Antibody mutations against a helix-turn-helix protein from Bacilli

How can an antibody cover greasy side chains without stranding the charges that lie beside them? The largely helical site on this target, a helix-turn-helix domain-containing protein from Bacilli, mixes leucines and aromatic rings with aspartates, basic residues and exposed backbone. Every statement here about binding comes from a computed assessment of a modelled structure, not from a measurement.

Target sequence: MTVNVPIEFNQEIIEELVQLTKQRIEEEESKQSKAKELPPYPTRKQLKQQLKIGDTRLNNWIDHGLKVIPFGKETRFDREDVKQFLDSLKI

Starting antibody Fv: VH: QVQLVQSGAEVKKPGSSVKVSCKASGGTSNNIIISWVRQAPGQGLEYLGWIFPSNDVTKYNEKFKGRVTITADKSTSTAYMELSSLRSEDTAVYYCARGDLEFYGPIILQYWGQGTMVTVSS VL: DVVMTQSPLSLPVTLGQPASISCRSSQSLLDDEGNTYLYWFQQRPGQSPRRLIYKASERDSGVPDRFSGSGSGTDFTLKISRVEAEDVGVYYCMQGYENPYTFGQGTKLEIK

The two are predicted to dock like this:
Amino acid sequence: MTVNVPIEFNQEIIEELVQLTKQRIEEEESKQSKAKELPPYPTRKQLKQQLKIGDTRLNNWIDHGLKVIPFGKETRFDREDVKQFLDSLKI
Amino acid sequence: QVQLVQSGAEVKKPGSSVKVSCKASGGTSNNIIISWVRQAPGQGLEYLGWIFPSNDVTKYNEKFKGRVTITADKSTSTAYMELSSLRSEDTAVYYCARGDLEFYGPIILQYWGQGTMVTVSS
Amino acid sequence: DVVMTQSPLSLPVTLGQPASISCRSSQSLLDDEGNTYLYWFQQRPGQSPRRLIYKASERDSGVPDRFSGSGSGTDFTLKISRVEAEDVGVYYCMQGYENPYTFGQGTKLEIK
Repeated sequence: MTVNVPIEFNQEIIEELVQLTKQRIEEEESKQSKAKELPPYPTRKQLKQQLKIGDTRLNNWIDHGLKVIPFGKETRFDREDVKQFLDSLKI
Repeated sequence: QVQLVQSGAEVKKPGSSVKVSCKASGGTSNNIIISWVRQAPGQGLEYLGWIFPSNDVTKYNEKFKGRVTITADKSTSTAYMELSSLRSEDTAVYYCARGDLEFYGPIILQYWGQGTMVTVSS
Repeated sequence: DVVMTQSPLSLPVTLGQPASISCRSSQSLLDDEGNTYLYWFQQRPGQSPRRLIYKASERDSGVPDRFSGSGSGTDFTLKISRVEAEDVGVYYCMQGYENPYTFGQGTKLEIK
């Protein structure tokens, strides 16, 4: 799966990437209804929805060491950190 | 089967520190949470904080932040609580208690140690 | 901090009679998954506390069925259907919803 995260842009490059992103979004939307994968850096809301958990459980995981990525006023997660944390809870 | 055994009673002078140990044995969980709770003579229970020894993450009651330090040694299955700058009002029985972190949520304060009396007097 | 308020603070009871202890929290202990973070502990004279009830109503293993917990939101009750001599001690409610965990003042149960 290709990640479309630009590093540096000017206005012409941004417009070109928007067009390519639209094409890939259409392909991903046809798959998205069937594959319920976390994006690489989910938001709090995305993580809760995908894992079917509430705020209290997510806050508890963060309190017990689930790493977060500060992103302005928003919190993001690395989906590999989430996997590692949940794997650590296995018996 | 689960057992928490604490170190013996201590008599301390004001301004010194005390370090209480709590050895955990039994049970099968790898994700133990060790909490510390104290009880002054004739008084109720007061929560100090916890440690998750799996990754050494701690959480403290902010009332005691700066004076309490909770640590763990996984090789000996022992947790420690150190309280510094002791005052007479720190005279209490100090308990460790065990829970577990499970996928469905934490199990808290399920098993308790026998308690350690710490007396602070001049 | 979440304030936990127990009543009564002293509870003399005749052997074989029921006892009821009330606990109120300063905020809801119910989370968005439907769990309630209210716990009851018993401390017999000279002993360590013992957890009796978790999640407001679930008895711990080995706790006699004469003990029951109920309530939701902010109002909770521990009931003992028939008090026995071994039930003498202090009973504490505790919230485990947010740090720091906080206890009620305790209810001293005595046989009169």

Numbering is sequential along each chain and follows no antibody scheme. In the starting model, the heavy chain gathers around target H64 and reaches W61, L86 and L89, while light-chain CDR-L1 meets target residues I53 to R57. Each trial mutates the parent sequence, meaning the best design up to that point.

1. What does heavy-chain V57Y do in CDR-H2? It is predicted to weaken binding and is dropped. The valine only grazes target D63, H64 and G65, and with tyrosine the complex cannot be placed reliably. The ring may be too large for this edge of the interface.

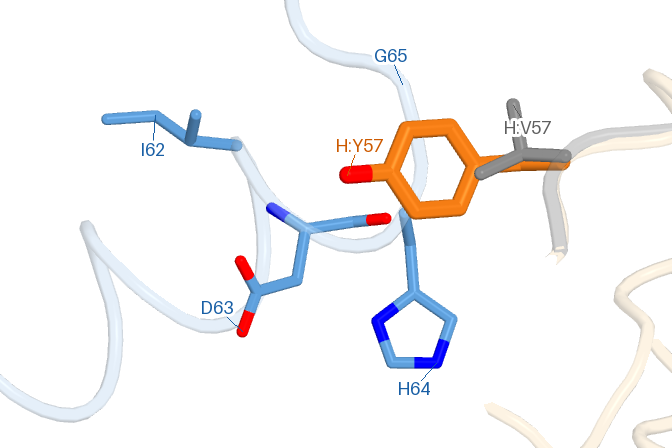
Heavy-chain V57Y overlaid on the parent pose near target D63, H64 and G65, with the old side chain gray, the new one orange and target residues blue. In every panel, a dashed line is a polar contact in that particular model; a bond that most other predictions lack is treated as absent in the text.

2. How does heavy-chain P106Y fare alongside light-chain Y97F? Predicted binding weakens, so neither is kept. In the parent sequence, the CDR-H3 proline rests against target N60 and the CDR-L3 tyrosine brushes target T56. The variant gives no dependable pose, and this trial cannot separate the two mutations.

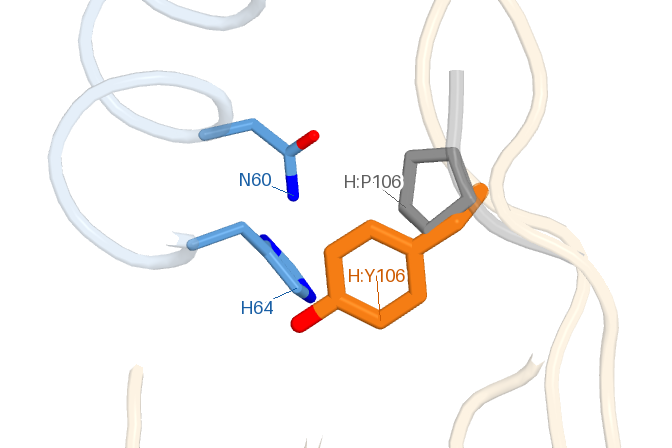
Heavy-chain P106Y overlaid on the parent pose, with target N60 and H64.

3. What about heavy-chain S54G/P106Y with light-chain T36S? This set is also predicted to weaken binding and is discarded. Neither S54 in CDR-H2 nor T36 in CDR-L1 holds a steady target contact beforehand. Suspicion falls on losing the proline beside target N60, though the variant's pose is too uncertain to confirm it.

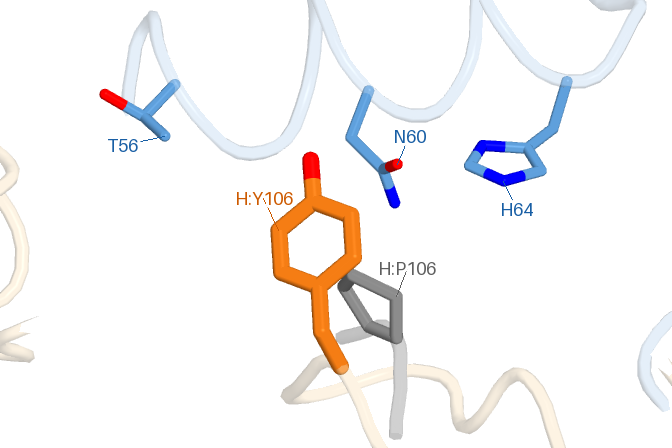
Heavy-chain P106Y with target T56, N60 and H64.

4. What happens with heavy-chain P106Y alone? Binding is again predicted to weaken, and the proline stays. Its contact with target N60 gives way to an uncertain pose, so this mutation could account for both preceding results. Proline restricts the backbone and may hold CDR-H3 in a shape that the bulkier, freer tyrosine does not.

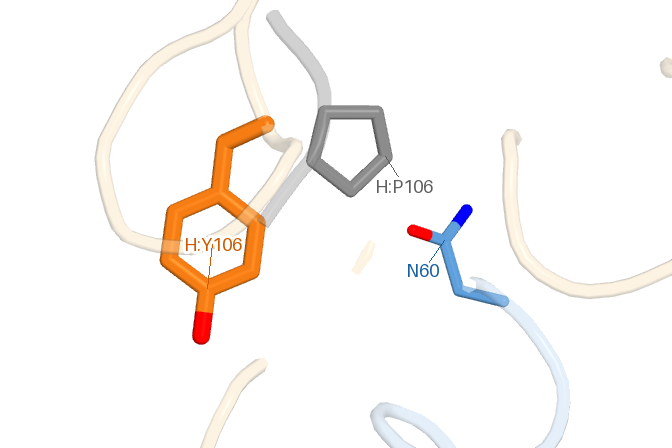
Heavy-chain P106Y overlaid on the parent pose beside target N60.

5. How does CDR-H3 respond to heavy-chain F103P? The mutation is predicted to weaken binding and is set aside. Phenylalanine lies against target W61 and L86, whereas the proline variant has no trustworthy placement. Proline probably falls short of this hydrophobic patch and may also distort the loop.

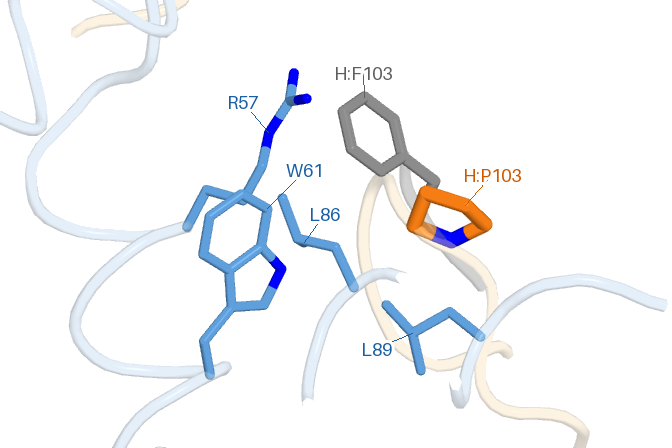
Heavy-chain F103P overlaid on the parent pose, with target R57, W61, L86 and L89.

6. What comes of heavy-chain N55R in CDR-H2? It is predicted to strengthen binding greatly and enters the parent sequence. Asparagine makes a hydrogen bond to the backbone of target H64. Arginine instead bonds to the backbone of target G65, lies against G65 and F85, and forms a salt bridge with D81. Its length and positive tip appear to suit a spot where an aromatic ring neighbours an acid.

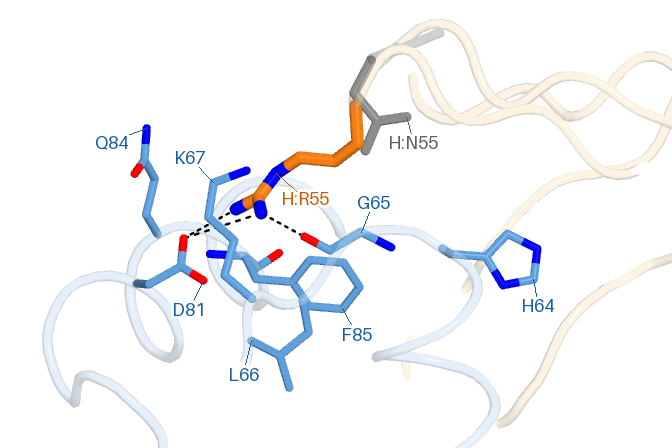
Heavy-chain N55R with target H64, G65, D81 and F85.

7. Does heavy-chain L101I, a swap of isomers in CDR-H3, matter? Yes, the prediction is for weaker binding, and leucine is retained. Both side chains sit against target H64 and L89, so the contacts do not explain the difference.

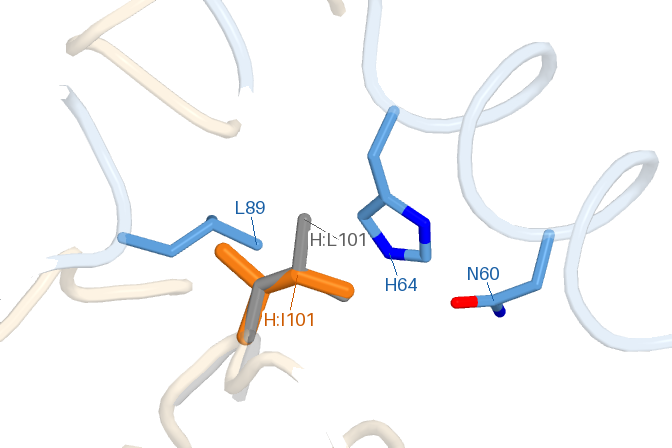
Heavy-chain L101I near target N60, H64 and L89, with the parent overlaid on the new pose.

8. What is the effect of heavy-chain F103I? Predicted binding is about level, and the parent sequence keeps phenylalanine. Isoleucine preserves the packing against target L86 but not W61, and a backbone hydrogen bond switches from target R57 to W61. A sizeable aliphatic side chain seems able to stand in for the ring, although proline cannot.

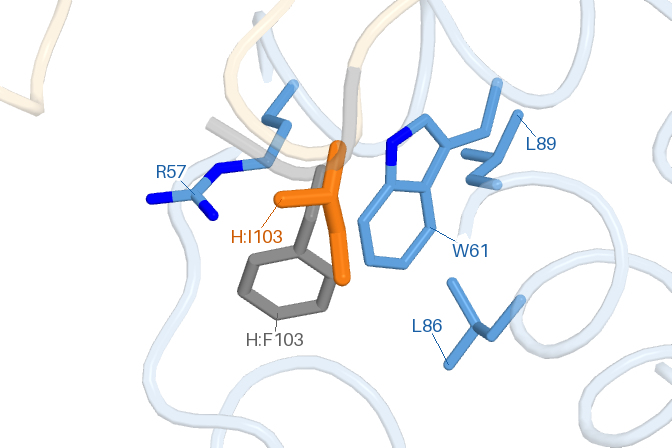
Heavy-chain F103I with target R57, W61, L86 and L89.

9. What if CDR-H3 takes heavy-chain F103A/Y104S/P106Y? Binding is predicted to weaken sharply, and all three are rejected. Alanine keeps the backbone hydrogen bond to target R57 but loses W61 and L86. Serine skims target R57 as the tyrosine did, while position 106 lets go of target N60. Heavy-chain N31 also loses its hydrogen bond to the backbone of target S88. Uncovering the hydrophobic patch plausibly adds to the cost of P106Y.

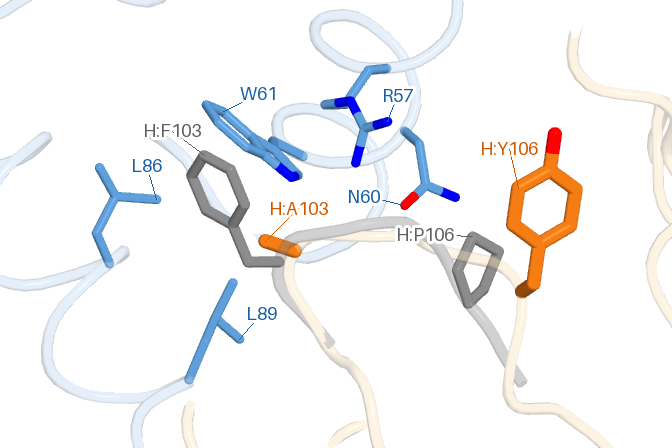
Heavy-chain F103A/P106Y with target R57, N60, W61 and L86.

10. Where does light-chain D32R/E33H/Y97L lead? It leads to much weaker predicted binding and is not carried forward. In the parent's CDR-L1, D32 hydrogen-bonds to the backbone of target D55 and T56, and E33 bonds to the backbone of target G54 while pairing with the charge of R57. Light-chain Y97 hardly reaches target T56. Arginine might seem a better neighbour for target D55 than aspartate, yet no reliable pose emerges, perhaps because those polar bonds matter more than the repulsion.

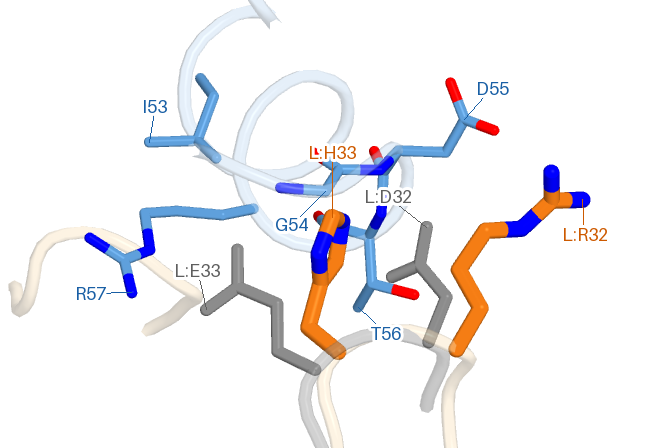
Light-chain D32R/E33H overlaid on the parent pose along target I53 to R57.

11. And light-chain D31A/D32R/E33W, all within CDR-L1? This too is predicted to weaken binding severely, leaving the parent sequence unchanged. It replaces the same two acids along with D31, which leans on target T56, and the resulting pose is uncertain. The acidic loop seems well matched to this stretch of the target, but neither trial isolates a single residue.

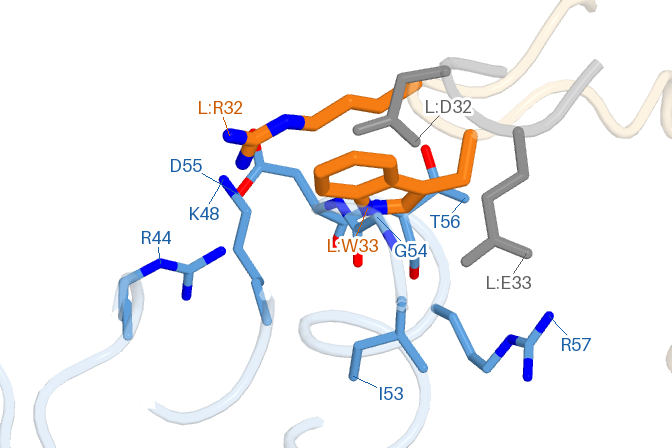
Light-chain D32R/E33W overlaid on the parent pose, with target R44, K48 and I53 to R57.

12. What follows from heavy-chain D100R with light-chain D60A? The pair is predicted to strengthen binding, and both join the parent sequence. Neither position, in CDR-H3 and CDR-L2 respectively, touches the target steadily before or after. Elsewhere, heavy-chain N30 settles against target S88, heavy-chain N31 loses its bond to that residue's backbone, and heavy-chain P106 eases away from target N60. These shifts do not clearly explain the gain, which could reflect loop shape or a more positive antibody facing the site's aspartates.

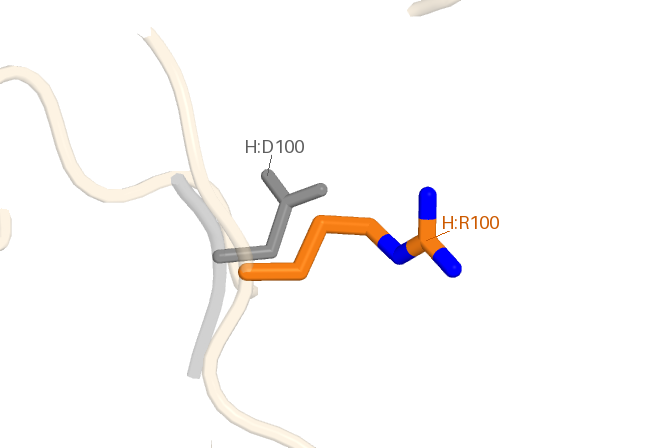
Heavy-chain D100R, with no target residue near enough to draw.

13. How does heavy-chain R55G/P106D compare? Modelled binding weakens greatly, so the pair is dropped. Glycine gives up the arginine's hold on target G65, D81 and F85, leaving only faint contact with H64 and G65. The new aspartate gains a hydrogen bond to target N60, while light-chain Y37 slips off target T56. Losing the arginine is the likelier cause, though it is not tested alone here.

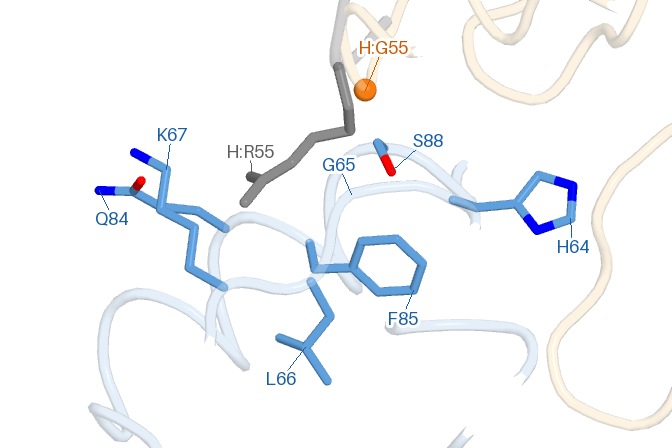
Heavy-chain R55G with target H64, G65, K67 and F85.

14. What does heavy-chain I33T/S54G/F103Y do, with one mutation in each CDR? It is predicted to strengthen binding and becomes the parent sequence. Tyrosine keeps the phenylalanine's packing against target W61 and L86 and its backbone hydrogen bond to R57. Threonine touches target H64 less than isoleucine does, and glycine gives up a glancing contact with target S88. Meanwhile, heavy-chain K59 gains packing against target D63, and heavy-chain R55 is no longer close to the like charge of target K67. A better-seated CDR-H2 may be responsible, but no single mutation can take the credit.

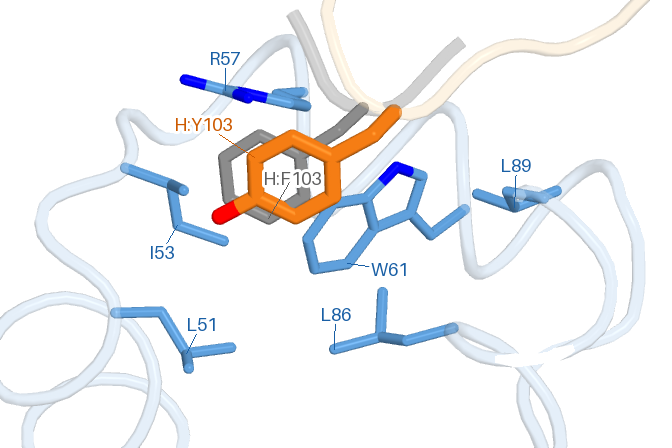
Heavy-chain F103Y with target L51, I53, R57, W61, L86 and L89.

15. What results from heavy-chain T33V/R55Y/I108E? Far weaker binding is predicted, and none of the three is kept. Beforehand, T33 only brushes target H64, and I108 in CDR-H3 has no lasting contact. The variant cannot be posed with confidence. Tyrosine cannot replace the arginine's salt bridge to target D81, which is a plausible cause, though the other mutations may contribute.

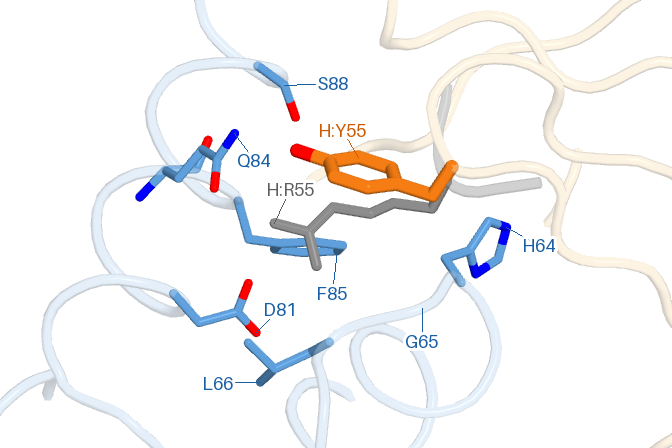
Heavy-chain R55Y overlaid on the parent pose, with target G65, D81 and F85.

16. How does heavy-chain F52I play out in CDR-H2? It is predicted to weaken binding by a wide margin, and phenylalanine remains. Isoleucine still meets target H64, but the antibody shifts. Heavy-chain R55 leaves target G65 and heavy-chain N31 leaves target L89, both forming hydrogen bonds with target S88, while heavy-chain Y103 picks up target L89. The flat ring may set the docking position in a way that a branched side chain cannot.

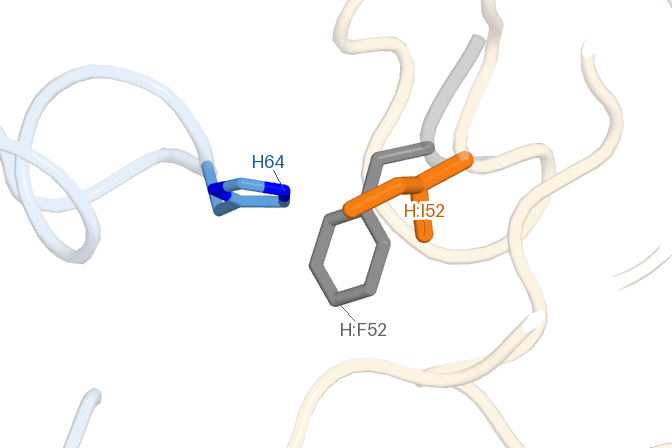
Heavy-chain F52I beside target H64, with the parent overlaid on the new pose.

17. What does reversing a charge with heavy-chain R55E bring? Predicted binding weakens steeply, so arginine stays. Glutamate still lies against target F85 and finds a hydrogen bond to S88, but the D81 salt bridge and G65 contacts vanish. The pose moves, and heavy-chain K59 loses its packing against target D63. This single mutation supports the inference that the position needs a positive hydrogen-bond donor as well as reach.

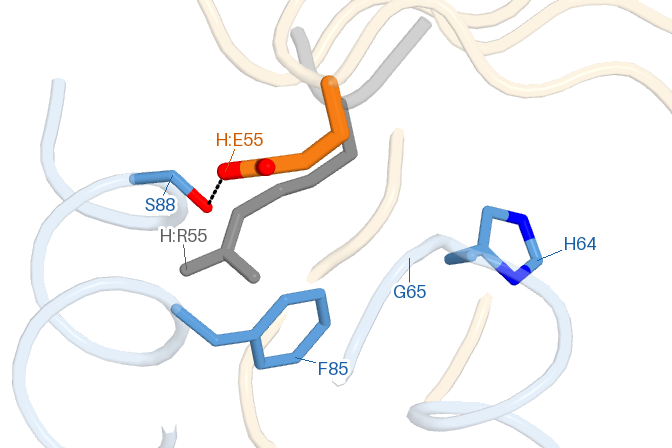
Heavy-chain R55E near target H64, G65, F85 and S88, with the parent overlaid on the new pose.

18. What changes with heavy-chain W50L in CDR-H2? The mutation is predicted to weaken binding substantially and is rejected. Tryptophan spans target D63 and H64, whereas leucine scarcely reaches H64. Heavy-chain R55 also ends up near the positive target K67 again. Leucine is probably too small to cover the surface that the indole ring does.

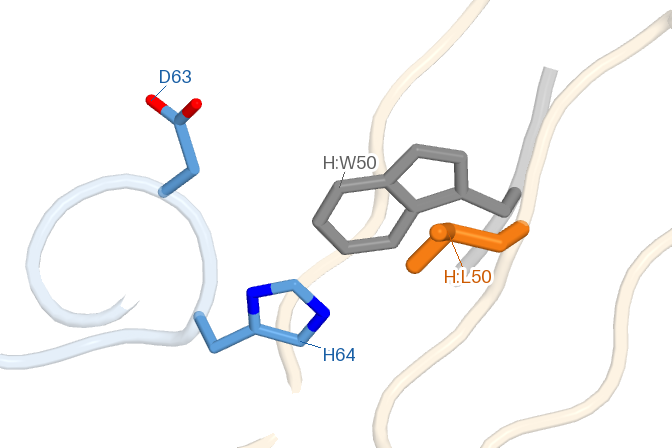
Heavy-chain W50L with target D63 and H64.

Which design is best overall? It is the one from trial 14, carrying heavy-chain I33T/S54G/N55R/D100R/F103Y and light-chain D60A. It is predicted to bind far more strongly than the start, and its interface is modelled with confidence.

Final antibody Fv: VH: QVQLVQSGAEVKKPGSSVKVSCKASGGTSNNITISWVRQAPGQGLEYLGWIFPGRDVTKYNEKFKGRVTITADKSTSTAYMELSSLRSEDTAVYYCARGRLEYYGPIILQYWGQGTMVTVSS VL: DVVMTQSPLSLPVTLGQPASISCRSSQSLLDDEGNTYLYWFQQRPGQSPRRLIYKASERASGVPDRFSGSGSGTDFTLKISRVEAEDVGVYYCMQGYENPYTFGQGTKLEIK

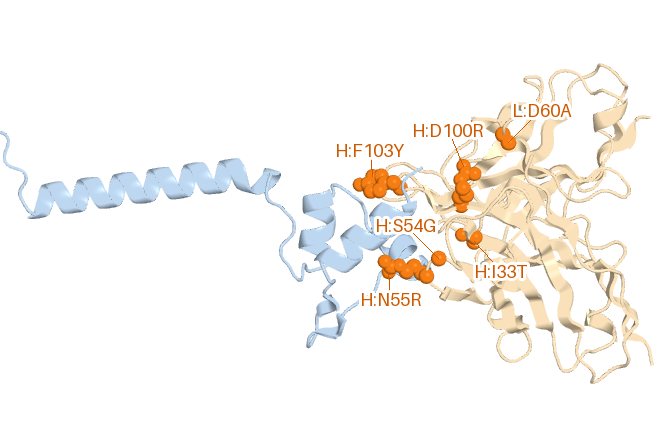
The whole final complex, with the target pale blue, the antibody pale orange and side chains that differ from the start as orange spheres.

What does this target want from a binder? In CDR-H2, the predictions favor arginine at heavy-chain 55, reaching target G65, F85 and D81. They also favor the aromatic rings of heavy-chain W50 and F52 around target H64, next to a salt bridge between heavy-chain K59 and target D63 that no trial mutates. In CDR-H3, they favor leucine at heavy-chain 101 against target H64, F85 and L89, a sizeable hydrophobic or aromatic side chain at heavy-chain 103 facing target W61 and L86, and proline over tyrosine at heavy-chain 106.

On the evidence of combined mutations only, the predictions favor keeping light-chain D31, D32 and E33 along target I53 to R57, and replacing the noncontacting aspartates at heavy-chain 100 and light-chain 60. They argue against swapping the CDR-H2 rings for aliphatic side chains, giving up the arginine at heavy-chain 55, placing tyrosine at heavy-chain 57 or proline at heavy-chain 103, and trading the CDR-L1 acids for bulky or positive residues.